Designing a minibinder against a bacterial VRR-NUC domain-containing protein

Target, a bacterial VRR-NUC domain-containing protein: MRESKIESYLVREVKKLKGLCLKWVSPGTRGVPDRIVIMPKGKTYYVEMKQPNGRVDPLQQYMHKQLTNRDHQVFTLWTKEQVNEFIKKVGD

Starting binder: GRELAEQMLAVLEHANPRQRENQAEIFAGELRRMRGDPERVREITAVFEDYIRRNPDTPDDVRELLEVLQ

Here is the predicted structure of the unmutated complex.
Amino acid sequence: MRESKIESYLVREVKKLKGLCLKWVSPGTRGVPDRIVIMPKGKTYYVEMKQPNGRVDPLQQYMHKQLTNRDHQVFTLWTKEQVNEFIKKVGD
Amino acid sequence: GRELAEQMLAVLEHANPRQRENQAEIFAGELRRMRGDPERVREITAVFEDYIRRNPDTPDDVRELLEVLQ
């Protein structure tokens, strides 16, 4: 499995903001987002990166709801412009 | 245009209220930048309007995104 150009762009932009964009690997739990974005001042965001034709499958839908039900922020991003919008939001 | 609109709707349709709010903000920003491209606006508008017509329980977030294009 290869990291997409858009996912790599996300990683670089987060680093410019002094954040960490870490791959989330959860061997016992399927459907977790691809990335945990850790920003200064204790702010954490979860990001699912989709290929251009990708869909959020039922396991991902379930896990995203589990996170948001606990007041965590989850974003699903397909395009570079959506990444730009995410970066604007978290870079405030 | 059409596929992007369908992807947006799929996320919003299956999200709880908090997830819809988070995603709609991202989508709204992207849609605002598209307002200078009339053909894309028409394609996306058509998909959103058809969805609303078919789904009486459409979340307000979807209607708000359509308003961004108008």

All structures and binding outcomes here are computed, not measured.

1. What is Q23R/E25L/G29E/R33K likely to do to the starting design's binding? Prediction: diminish it greatly. In the starting design, our first reference, binder Q23 hydrogen-bonds to the backbone of target T76, while binder E25 and R33 form salt bridges with target K89 and E81. The mutant cannot be placed reliably. Leucine cannot keep a salt bridge, and the new glutamate may repel target E85, but no replacement is tested alone.

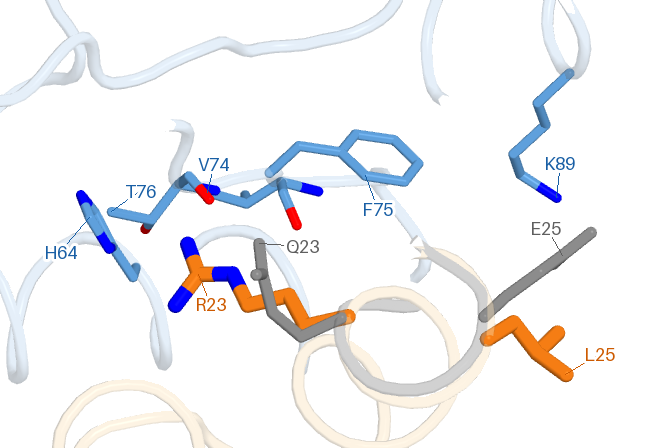
Q23R and E25L overlaid on the reference pose near target T76 and K89, with old side chains gray, new ones orange and target residues blue. Throughout, dashed lines are the polar contacts of just the one model drawn; some don't hold up in repeat predictions, and the text doesn't count them.

2. In which direction does L4S/N16Q/Q19T/R33E push binding? Prediction: steeply downward, with no dependable binding mode. In the reference, N16 in the binder's loop hydrogen-bonds to target T68 and N69, and binder Q19 rests on that same threonine. Changing their reach may spoil this fit, while R33E would put like charges together at target E81.

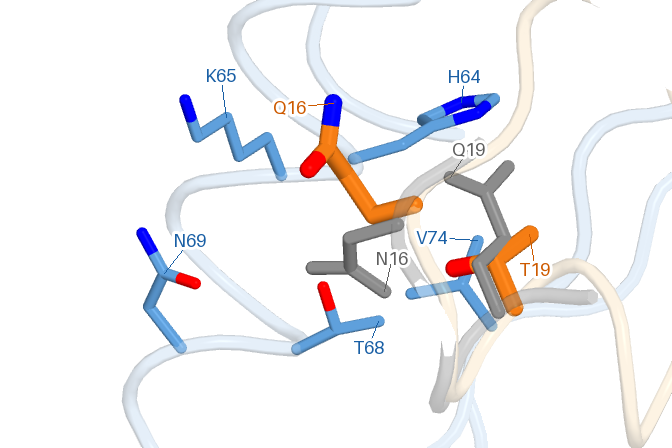
N16Q and Q19T near target T68, N69 and V74.

3. What does Q7G do to the strength of the complex? Prediction: weakens it severely. Q7, on the binder's first helix, hydrogen-bonds to the backbone of target P52 and lies against W78. Glycine only grazes that tryptophan, so the lost contacts probably account for the drop in this setting.

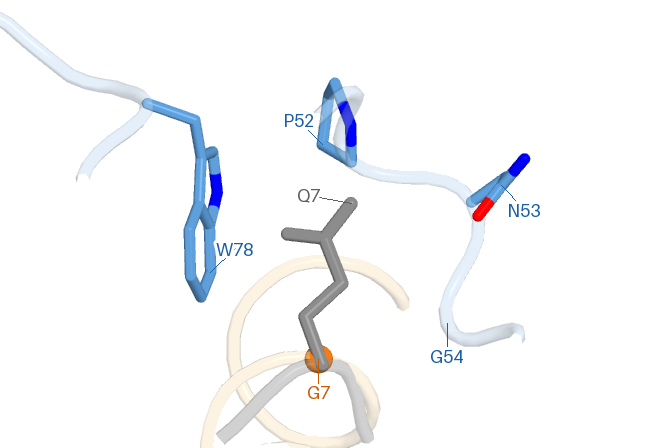
Q7G beside target P52 and W78.

4. What is the likely effect of E30A? Prediction: a gain in binding. On the binder's second helix, alanine gives up glutamate's hydrogen bonds to target T79 and Q82 but still sits against E81 and Q82. Less bulk, and less negative charge beside target E81, may suit this spot. Elsewhere, binder L4 meets target W78, and binder Q7 trades its bond to target P52 for contact with R55. This mutant becomes the reference.

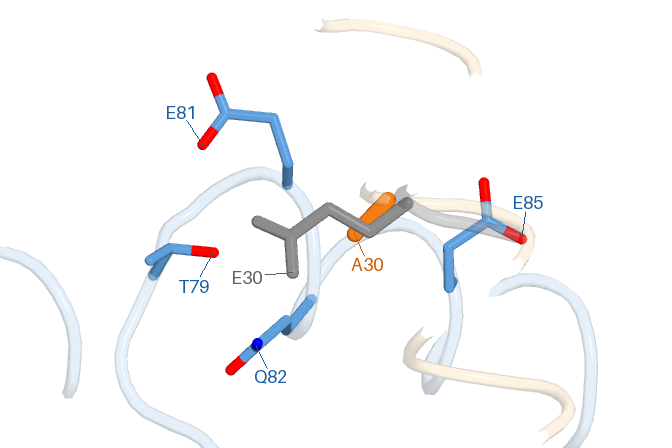
E30A beside target T79, E81 and Q82.

5. Would H14S/I26M bind more weakly than the reference, or more strongly? Prediction: far more weakly, with no trustworthy placement. Binder H14 touches target Q61, while binder I26 nestles among target F75, Q82, E85, F86 and K89. Flexible methionine may fill that partly aromatic site less well than branched isoleucine, though its effect cannot be separated from that of H14S.

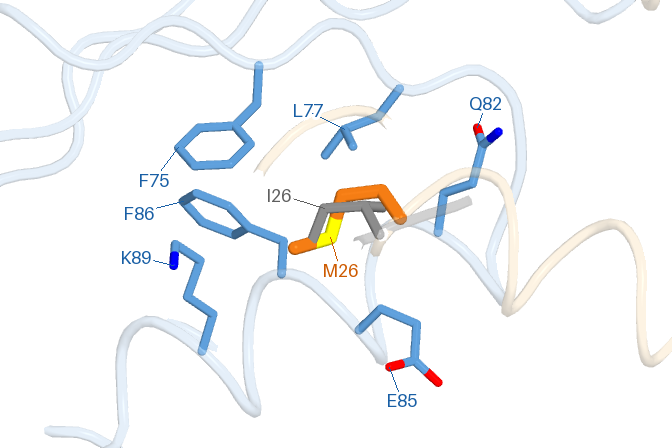
I26M among target F75, Q82, E85, F86 and K89.

6. What is the verdict on E3W/L4K/E25F/I26T? Prediction: very unfavourable, with much weaker binding and an unresolved pose. Lysine puts a charge where binder L4 meets target W78, phenylalanine cannot form the salt bridge to target K89, and threonine makes binder position 26 smaller and more polar. Any of these could contribute.

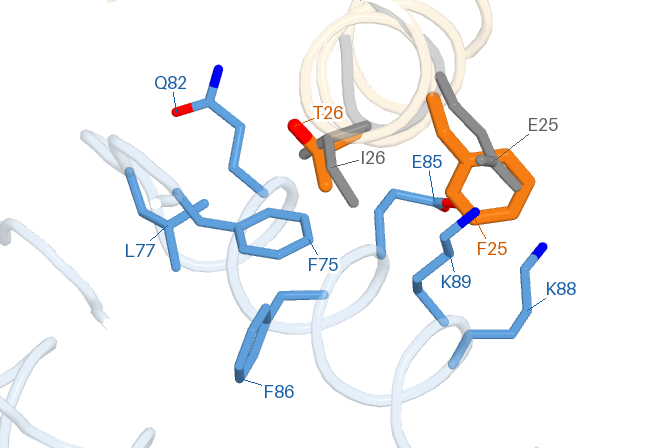
I26T and E25F near target F75, F86 and K89.

7. What is H14G/N22S likely to do to binding? Prediction: enhance it. Glycine gives up contact with target Q61, and serine stays against target F75 while losing asparagine's hydrogen bond to Q73 and contact with K89. Binder N16 also loses its hydrogen bond to target T68, binder R18 loses its salt bridge to target D71, and binder R33 approaches the like-charged target K88. These contacts do not explain the gain. Both replacements join the reference.

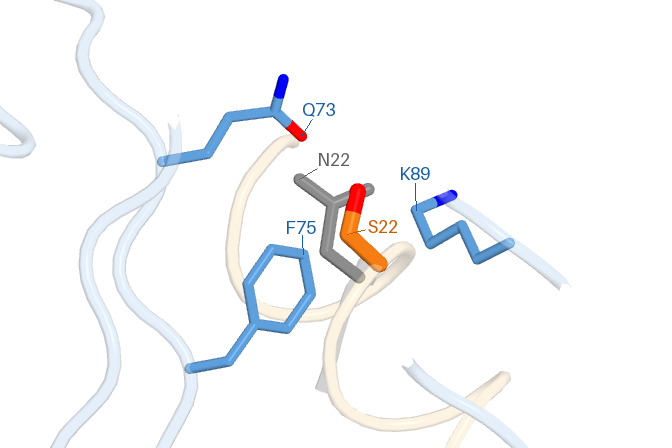
N22S near target Q73, F75 and K89.

8. In which direction does Q7M/Q19Y/Q23W/G29F push binding? Prediction: far downward, leaving no credible complex. Binder Q7, Q19 and Q23 hydrogen-bond to the target backbone at V56, V74 and T76, respectively. Their slender amides probably reach backbone groups in a way that methionine and bulky rings cannot copy.

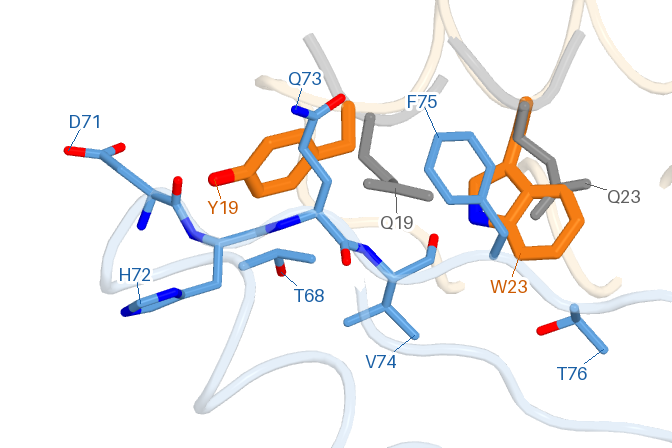
Q23W and Q19Y overlaid on the reference pose near target T68, V74, F75 and T76.

9. What does A30Q do to the strength of the complex? Prediction: weakens it greatly. Glutamine gains a hydrogen bond to target Q82 but loses alanine's contact with target E81. Since glutamine is neutral, the result suggests that alanine's advantage involves small size and goes beyond removing a charge.

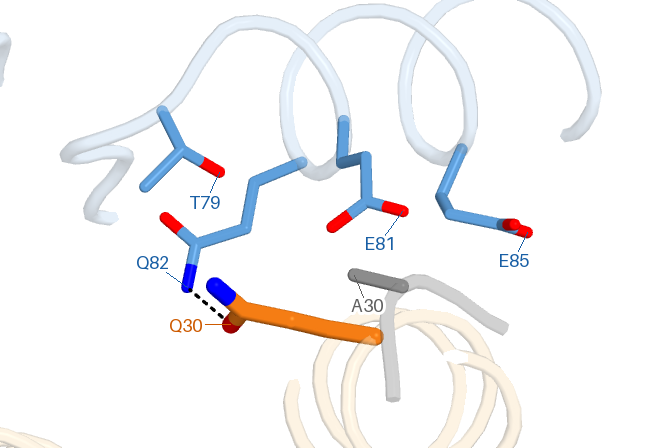
A30Q beside target E81 and Q82.

10. What is the likely effect of Q7G/S22P? Prediction: no real change in binding. Proline touches target F75 as serine does. Glycine loses the hydrogen bond to target V56 and the close contact with R55 and W78. In apparent compensation, binder L4 reaches target T79, and binder A10 settles against target V56 and makes a backbone hydrogen bond to target Q61. The reference stays.

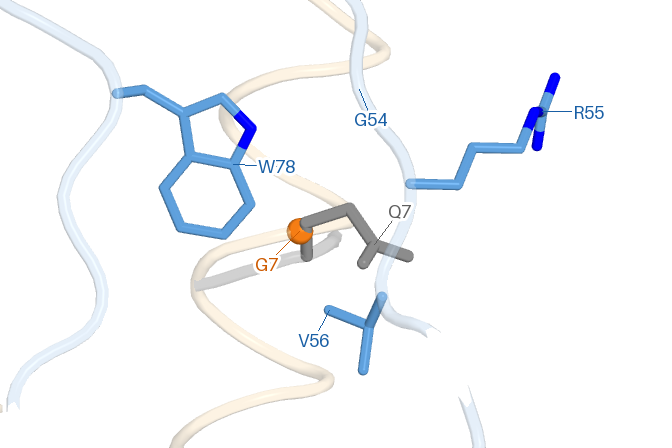
Q7G near target R55, V56 and W78.

11. Would E3A/Q7G/V62I/V68A bind more weakly than the reference, or more strongly? Prediction: more strongly, most likely. Binder L4 and A10 gain the same contacts as in mutant 10, perhaps because glycine lets the first helix sit closer. Binder A3 only brushes target N53, and positions 62 and 68, on the binder's fourth helix, make no lasting target contact. The contacts thus leave the edge over mutant 10 unexplained. All four replacements enter the reference.

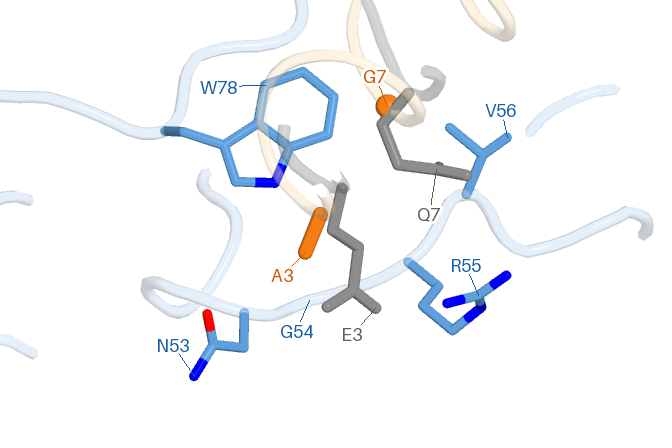
Q7G and E3A near target N53, R55, V56 and W78.

12. What is the verdict on G29P? Prediction: unfavourable, with weaker binding. Proline makes fuller contact with target E85, but binder A10 loses its hold on target V56 and Q61. Proline lacks the backbone hydrogen that a helix uses, so it may distort the second helix and shift the first.

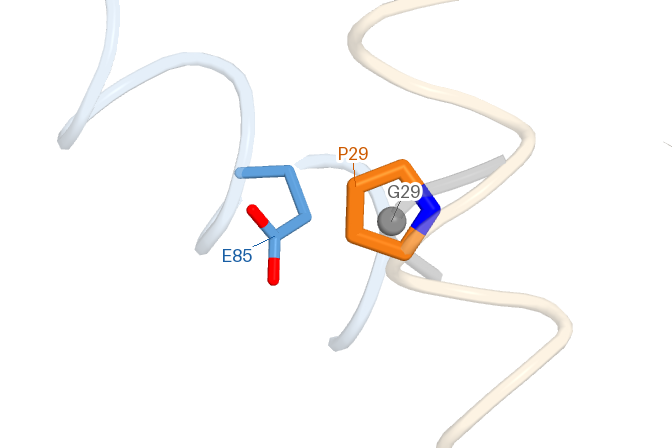
G29P beside target E85.

13. What is E6R likely to do to binding? Prediction: probably nothing. Binder E6, on the first helix, only skims target R55, and arginine finds no persistent partner. The position seems too peripheral for its charge to matter, and the reference is kept.

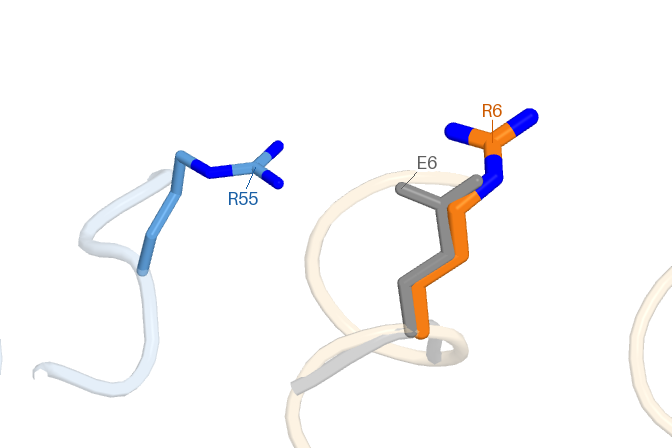
E6R near target R55.

14. In which direction does A30L push binding? Prediction: sharply downward. Alanine fits against target E81 and Q82, whereas the leucine mutant has no convincing placement. Together with glutamate and glutamine, leucine suggests that room is limited here for polar and nonpolar side chains alike.

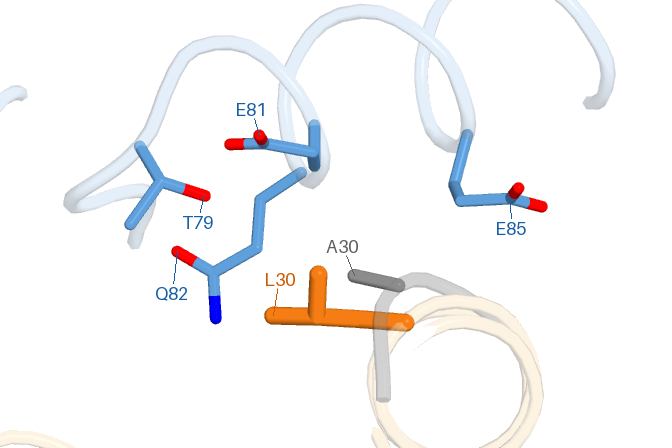
A30L near target E81, Q82 and E85.

15. What does L4I/S22A/Q23N/A30I do to the strength of the complex? Prediction: weakens it drastically, leaving its geometry uncertain. Isoleucine at binder position 30 may crowd target E81 and Q82, and asparagine may be too short to keep binder Q23's bond to the backbone of target T76. The other replacements also alter contacting residues, so the cause remains open.

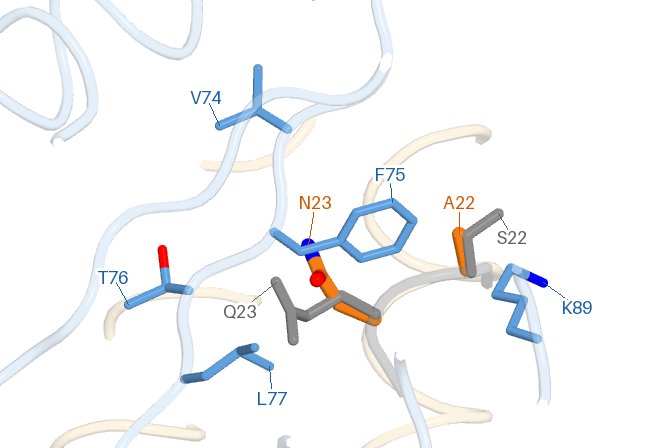
Q23N and S22A overlaid on the reference pose near target F75 and T76.

16. What is the likely effect of N16T/Q23W? Prediction: a large loss in binding, with no reliable pose. Binder N16 is only loosely in touch with target T68 and N69, whereas binder Q23 lies on target F75 and bonds to the T76 backbone. Tryptophan is therefore the likelier cause, although it is never tested alone.

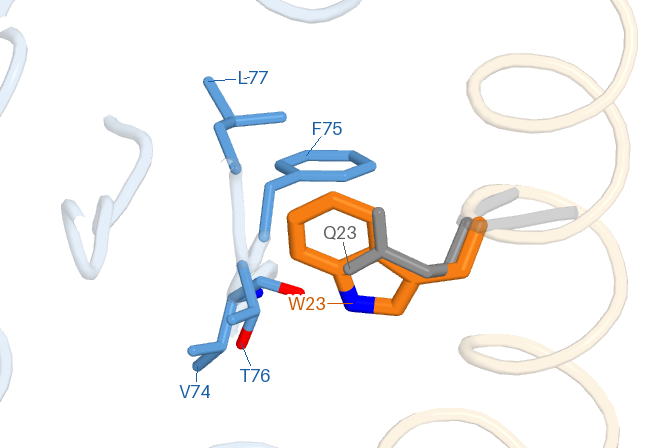
Q23W overlaid on the reference pose near target V74, F75 and T76.

The best design is mutant 11, which carries E3A/Q7G/H14G/N22S/E30A/V62I/V68A. It has a confidently modelled interface and is predicted to bind far better than the start.

Final binder: GRALAEGMLAVLEGANPRQRESQAEIFAGALRRMRGDPERVREITAVFEDYIRRNPDTPDDIRELLEALQ

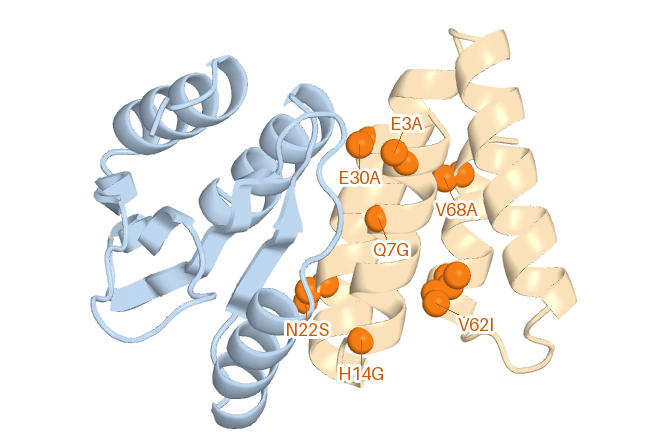
The final complex, with the target pale blue, the binder pale orange and side chains that differ from the start as orange spheres.

The predictions favor a nonpolar centre, with binder L4, V11 and F27 around target W78, and binder I26 against target F75 and F86. Beside it, they favor glutamines at binder positions 19 and 23, bonding to the target's strand backbone at V74 and T76, and an acidic residue at position 25 facing target K89. These preferences rest on modelled contacts and combined replacements, not on single changes.

The clearest preference is for a small side chain, alanine, at binder position 30. Glycine at 14 and serine at 22 are favored as a pair. Glycine at 7 is costly in the starting design but acceptable in later mutants where binder A10 meets target V56 and Q61. The predictions argue against larger residues at binder position 30, proline at 29, and combinations that disturb binder Q19, Q23, E25 or I26.